# Design review: a minibinder against a YppE family protein

The target is a YppE family protein from Bacillaceae.

Target sequence: MHYPKKLLVDVEIAHKRFHLSKEEGVRGDFHSEVKPFADEVKLAADSWRALASQWIRENRPKNLHANQIETAADYLEVISVQAFFPETSKKRFLDQIQSVEFILNSMIIAVEKAKQ

Starting binder: SDDELAERAFEYIISLADLGAELGIDEDVVDEAREEVIRFLRRARPAGPSAEDAVELLERLVEALKAKFEELAEEEEEEDDQ

A model of the two together, with the target as the first chain:
């Protein structure tokens, strides 16, 4: 299951884009920047959400729950758009980034433990 | 179309940012409002709504969010005037 690592790359891209938005004070262009990235993230997050939710139902990991998958998917869609706005609250955006990263890494660890 | 809905939603996200700045609305409140629009796009629409129906629902949502900004700005002006 490669989606958590792919989505972590997407999160890093969003984080770097957010800093650029803040530095330049310029909103992203919808057609050339925002929509292509948000659509890519949505596709990957939806696919991951479906597979991860099924995996959790089958494997019942102790420290990873379905509601965390939903939270991460929600935040992924939000940050993929908000990264392009200098008006986005820095603290709120970074808290969402950290939450997504924690959940994605928890998924990677849970899958690795299940192989043992 | 889903592309038309997404473009319209993005225009509303811009409009909410502009209105929030104009009225001096707290940035977290503006962020939350814009996030509701983004979630509207992400949420699987109930089976049945057409793209045109989705645009109408989006417009209702945005109208309510803008009305909330106006209400908050009016409350702040009353406090400052006292």

All structures and outcomes here are computed, by predicting each complex and assessing its interface, and none is measured.

## The aromatic patch around target F30

The first candidate makes the mutation F10->Y in binder helix 1, where the phenylalanine rests against target F30, V34 and F85. It scores level with the starting design, which remains the reference, the best design so far. The tyrosine keeps those contacts and adds a hydrogen bond to the backbone of target G28. The new bond may only repay the cost of taking the hydroxyl out of water.

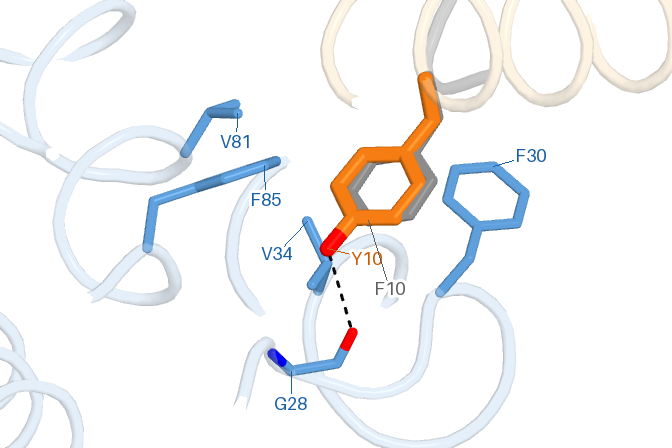
F10->Y beside target G28, F30, V34 and F85, with the old side chain gray, the new one orange and target residues blue. Dashes in these pictures mark polar contacts in a single prediction; the text follows the consensus of the predictions, so the two can differ.

## Helix 2 and the target surface from D74 to Q96

R34->F replaces a binder arginine that hydrogen-bonds to target Q82 and lies against target F85. The calculation strongly disfavors it. The ring touches target E87 instead, and binder D31 loses its hydrogen bond to the backbone of target S89 while finding other partners. Removing the arginine seems to rearrange a polar network extending beyond its own contacts.

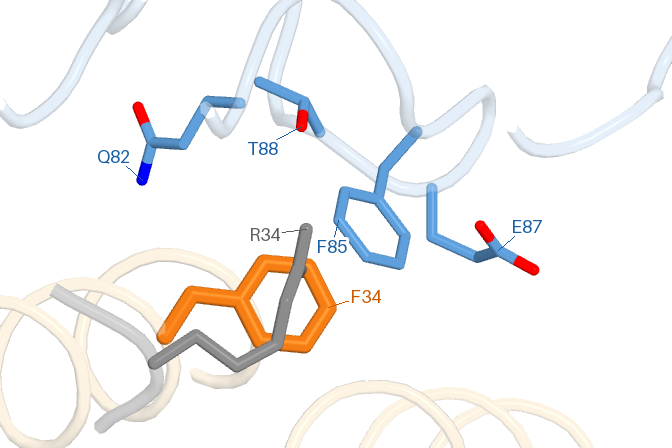
R34->F with target Q82, F85, E87 and T88.

One turn away, D31->F changes a binder aspartate that sits against target T88, S89 and R92 and bonds to the S89 backbone. This candidate scores below the reference. The ring reaches further, to target Q82, F93 and Q96, but the bond to S89 is gone. The added surface apparently cannot replace a small acid suited to this loop.

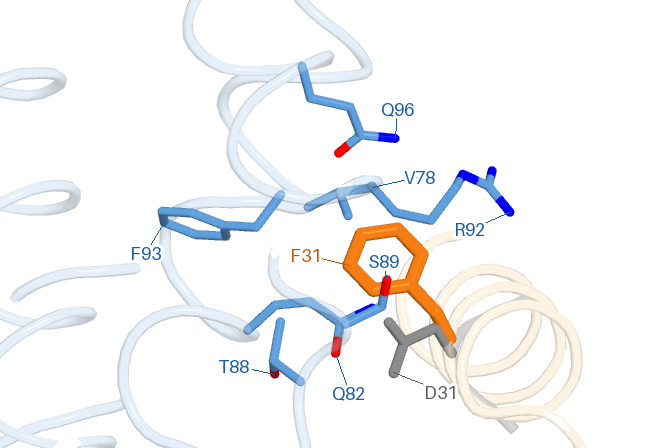
D31->F among target Q82, T88, S89, R92, F93 and Q96.

I38->R puts a charge where the binder's isoleucine nestles against target V78, V81 and Q82. The predicted effect is strongly negative. The binder can no longer be placed reliably, so there are no new contacts to interpret. Burying a long, charged side chain against valines is a likely cause.

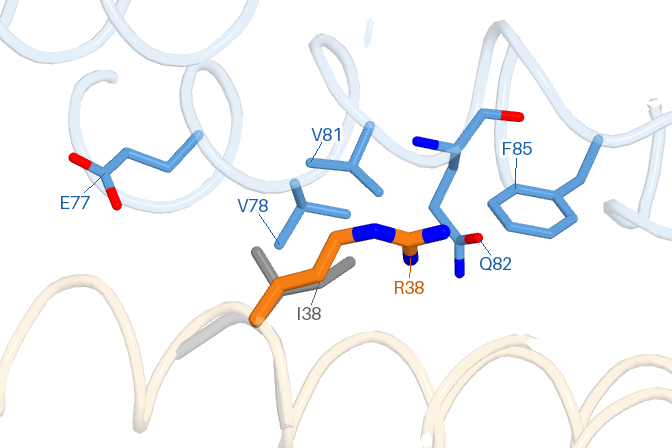
I38->R laid onto the reference pose, with target E77, V78, V81, Q82 and F85.

E35->P replaces a binder glutamate that touches target V78, forms a salt bridge with R92 and hydrogen-bonds to Q96. It is predicted to be severely damaging, and the modelled binding arrangement is uncertain. Proline removes the acid and also tends to break helices, and this candidate cannot separate those effects.

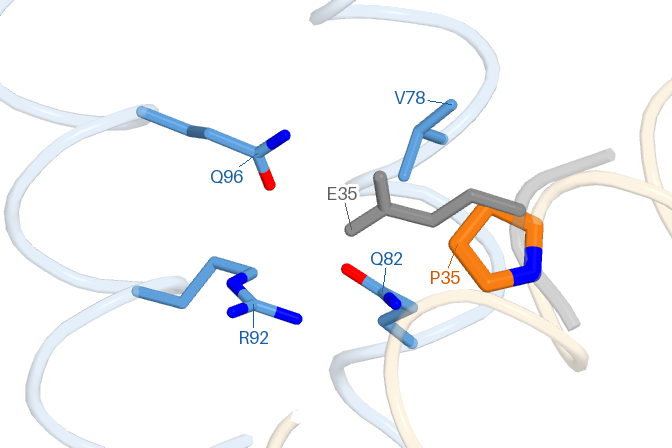
E35->P with target V78, Q82, R92 and Q96.

R42->K alters a binder arginine that pairs with target D74 and touches E77, close to the like charge of target R49. The mutation is predicted to be tolerated, without displacing the reference. The lysine meets target E77 and the target's own K42, while binder R43 takes over the salt bridge to D74, which may explain the even result.

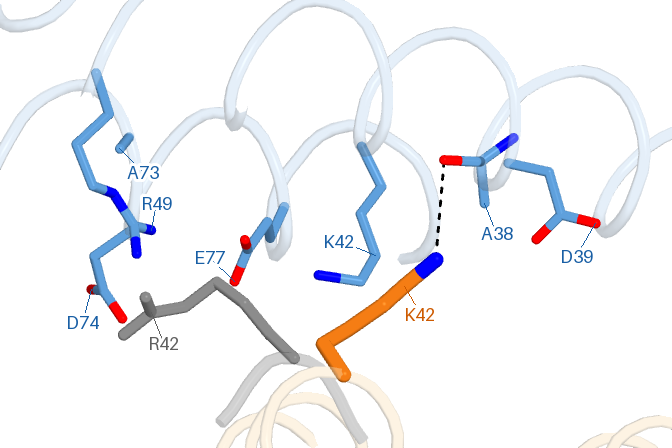
Binder R42->K near target K42, R49, D74 and E77.

D31->Q returns to the binder aspartate beside target T88, S89 and R92. It is computed to be unfavorable. Glutamine preserves those contacts, including the backbone hydrogen bond, although binder R34 loses touch with target F85. The bond alone therefore seems insufficient, and the aspartate's short reach or its negative charge near R92 probably matters.

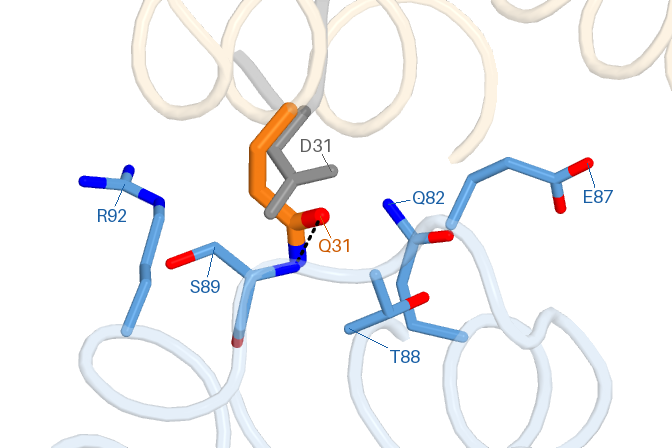
D31->Q with target T88, S89 and R92.

D31->L puts a branched hydrocarbon in place of the same aspartate, the partner of the target S89 backbone. It scores far below the reference, and no dependable model of the complex emerges. Leucine has roughly the shape of aspartate without its charge or hydrogen bonding. Together with phenylalanine and glutamine, it suggests that this site needs the carboxylate.

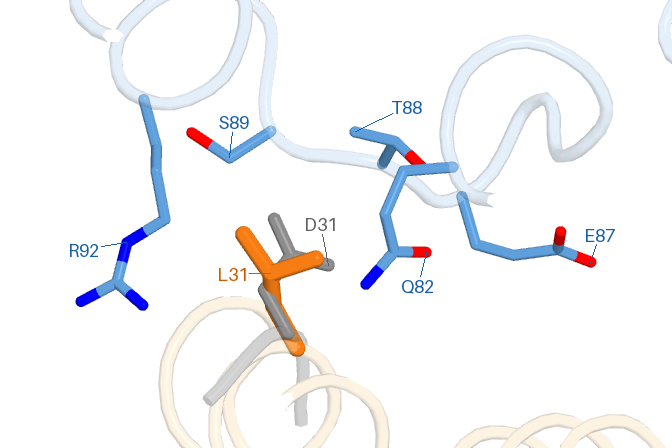
D31->L with target Q82, E87, T88, S89 and R92.

## Helix 1 and the binder's tail

I14->Q, still made on the starting design, changes a binder isoleucine whose only partner is target F85. The calculation favors it, and this candidate becomes the reference. Glutamine keeps F85 and also reaches target R27, while farther off binder R42 gains a salt bridge to target E77. A flexible chain with a polar tip plausibly suits this boundary between an aromatic ring and a charged residue.

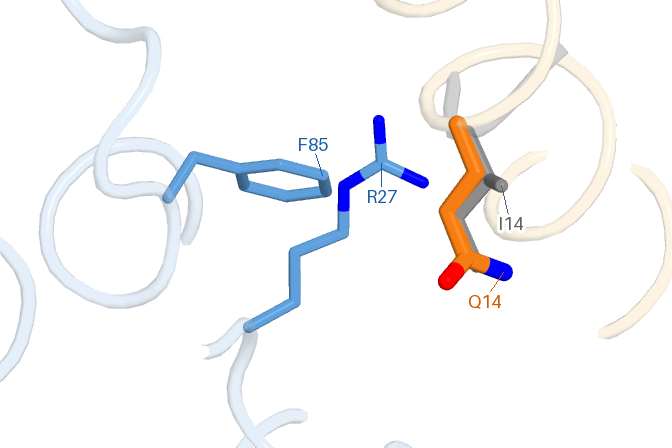
I14->Q with target R27 and F85.

E7->K reverses the charge of a binder glutamate that lies against target F30 and hydrogen-bonds to H31. The predicted effect is neutral, and E7 stays. Lysine touches both rings without the hydrogen bond, suggesting that contact along the side chain matters more here than charge.

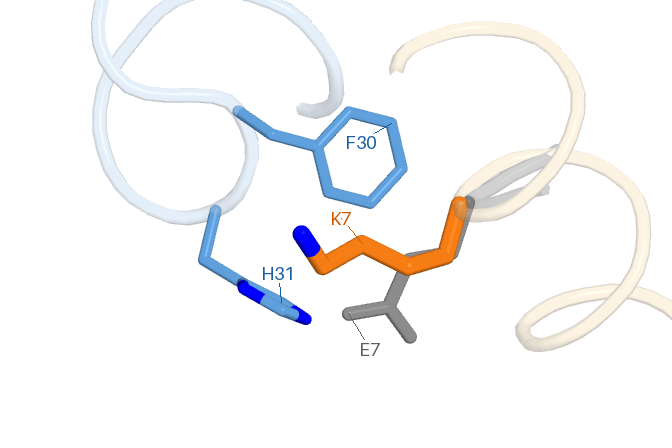
E7->K with target F30 and H31.

Q82->N shortens the binder's last residue, which is distinct from target Q82 and has no lasting contact with the target. The candidate scores on a par with the reference and is not kept. Asparagine finds no stable partner either, as expected of a tail outside the interface.

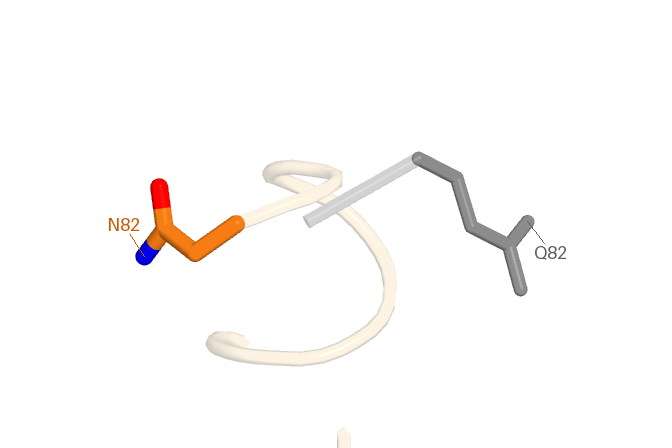
Binder Q82->N, with the old binder laid onto the new pose and no target residue near enough to draw.

F10->Y is now made alongside Q14, again changing the binder ring that meets target F30, V34 and F85. The calculation shows no clear preference, so F10 remains. Tyrosine once more bonds to the backbone of target G28. In both backgrounds the site appears to have room for a hydroxyl but no need of one.

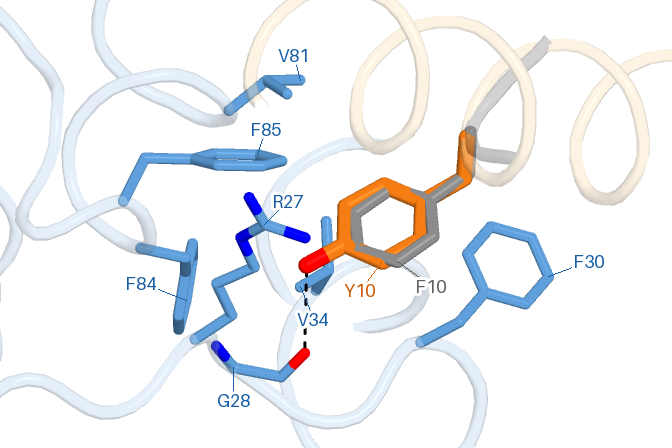
F10->Y among target R27, G28, F30, V34 and F85.

I13->M changes another binder isoleucine that leans on target F85. It is predicted to be advantageous and joins Q14 in a new reference. Methionine retains F85 and extends to target V81, and binder E7 settles against target H31. The longer, unbranched side chain probably fills this hydrophobic patch more completely.

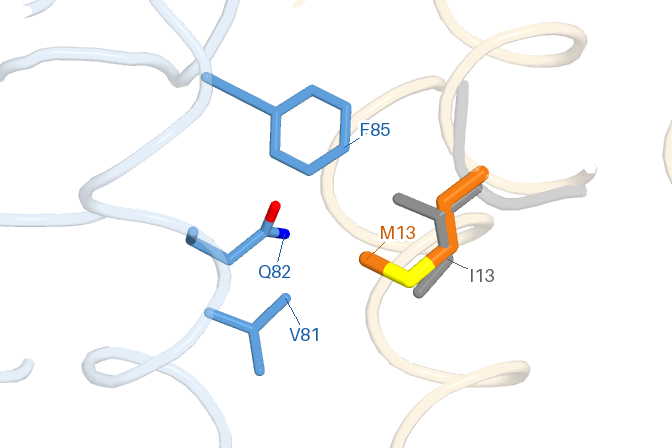
I13->M with target V81, Q82 and F85.

## Charged positions on both helices

E32->L replaces a binder glutamate that lies along target R92 and forms a salt bridge with it. This is predicted to be tolerated, and the reference is unchanged. Leucine keeps the contact without the charge pairing. The bridge may be dispensable because binder E35 also pairs with R92.

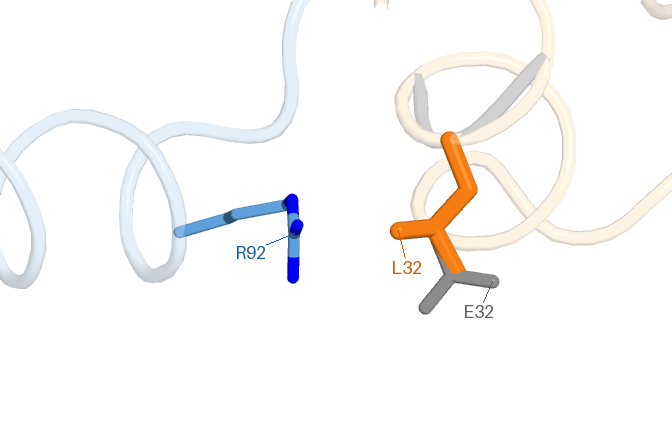
E32->L beside target R92.

D3->E lengthens the acid at the start of binder helix 1, which touches and pairs with target K35. It scores about the same as the reference and is not carried forward. Glutamate stays against K35 but loses the salt bridge. Such pairs often contribute little when exposed to water, which may be the case here.

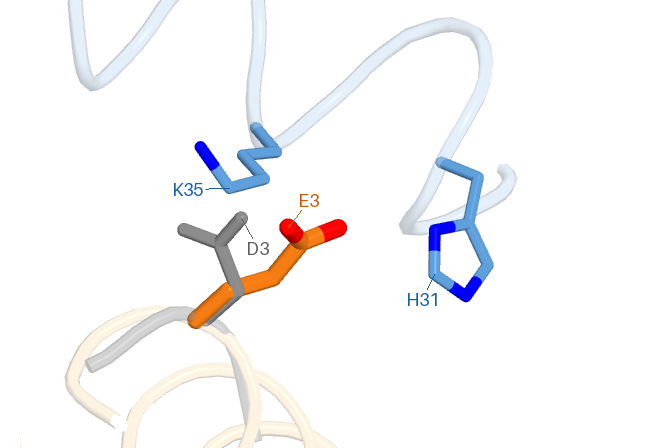
D3->E with target H31 and K35.

R42->N removes a binder arginine that now forms salt bridges with target D74 and E77. The computed effect is neutral, and R42 is retained. Asparagine hydrogen-bonds to target E77 and touches target K42. As with lysine, alternative contacts seem to serve about equally well.

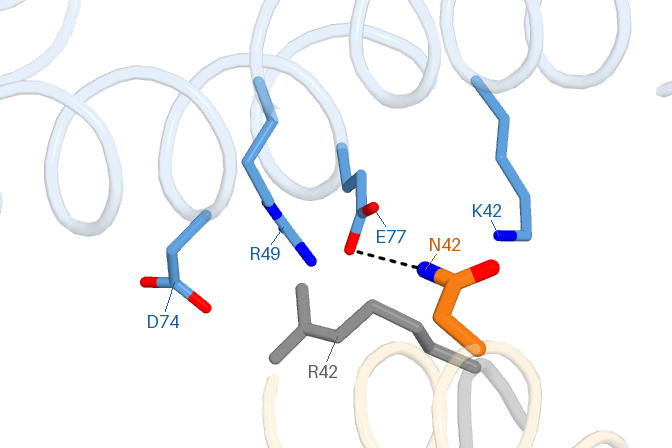
Binder R42->N near target K42, R49, D74 and E77.

R34->M changes the binder arginine that, in this reference, hydrogen-bonds to target Q82 and T88 and rests against Q82 and F85. The calculation disfavors it. Methionine keeps only the F85 contact, and a new salt bridge from binder D31 to target R92 does not make up the difference. With the phenylalanine result, this points to the arginine's polar head as the important feature.

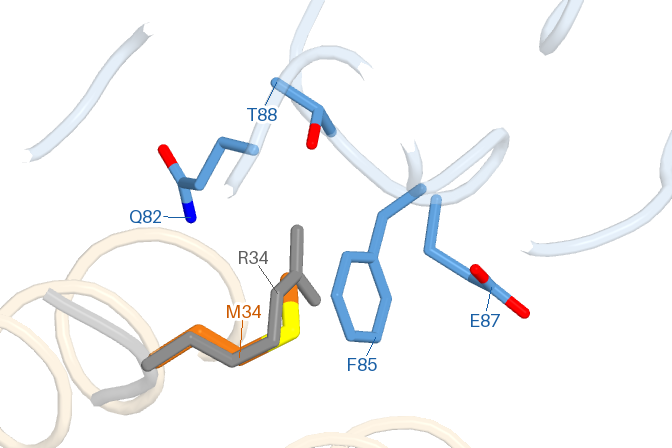
R34->M with target Q82, F85, E87 and T88.

## The interface as a whole

The best design overall carries I13->M and I14->Q. It scores above the starting design, and its interface is predicted with confidence.

Final binder: SDDELAERAFEYMQSLADLGAELGIDEDVVDEAREEVIRFLRRARPAGPSAEDAVELLERLVEALKAKFEELAEEEEEEDDQ

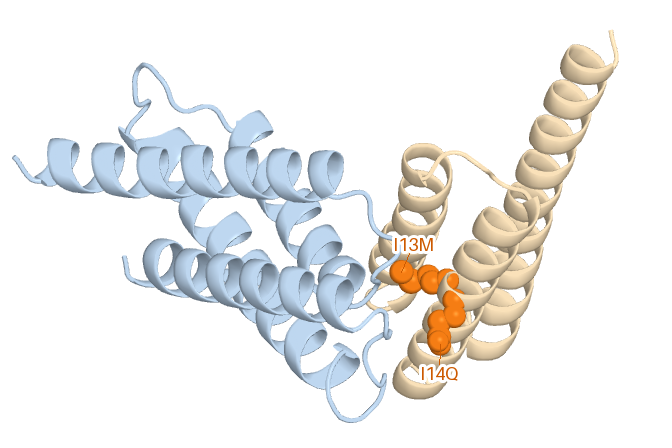
The final complex, with the target pale blue, the binder pale orange and the side chains from I13->M and I14->Q as orange spheres.

On helix 1, the predictions favor covering the hydrophobic surface formed by target F30, V34, V81 and F85. Phenylalanine and tyrosine serve alike at binder position 10. Methionine is preferred to isoleucine at 13, where it reaches V81, and glutamine is preferred at 14, where the patch borders target R27.

On helix 2, they favor keeping binder D31 against the target loop at T88 and S89, R34 bonded to target Q82 and T88, and the nonpolar I38 against target V78 and V81. Binder E35 is also worth keeping for its links to target R92 and Q96, though only proline was compared with it. Binder positions 3, 7, 32, 42 and 82 accept the substitutions tried, with no predicted gain.

The predictions argue against hydrophobic replacements at binder positions 31 and 34, even a neutral amide at 31, arginine at 38 and proline at 35. A wider contact surface or an extra hydrogen bond does not by itself improve predicted binding. The favored mutations extend helix 1 onto neighboring target residues while preserving its contact with F85 and the polar network of helix 2.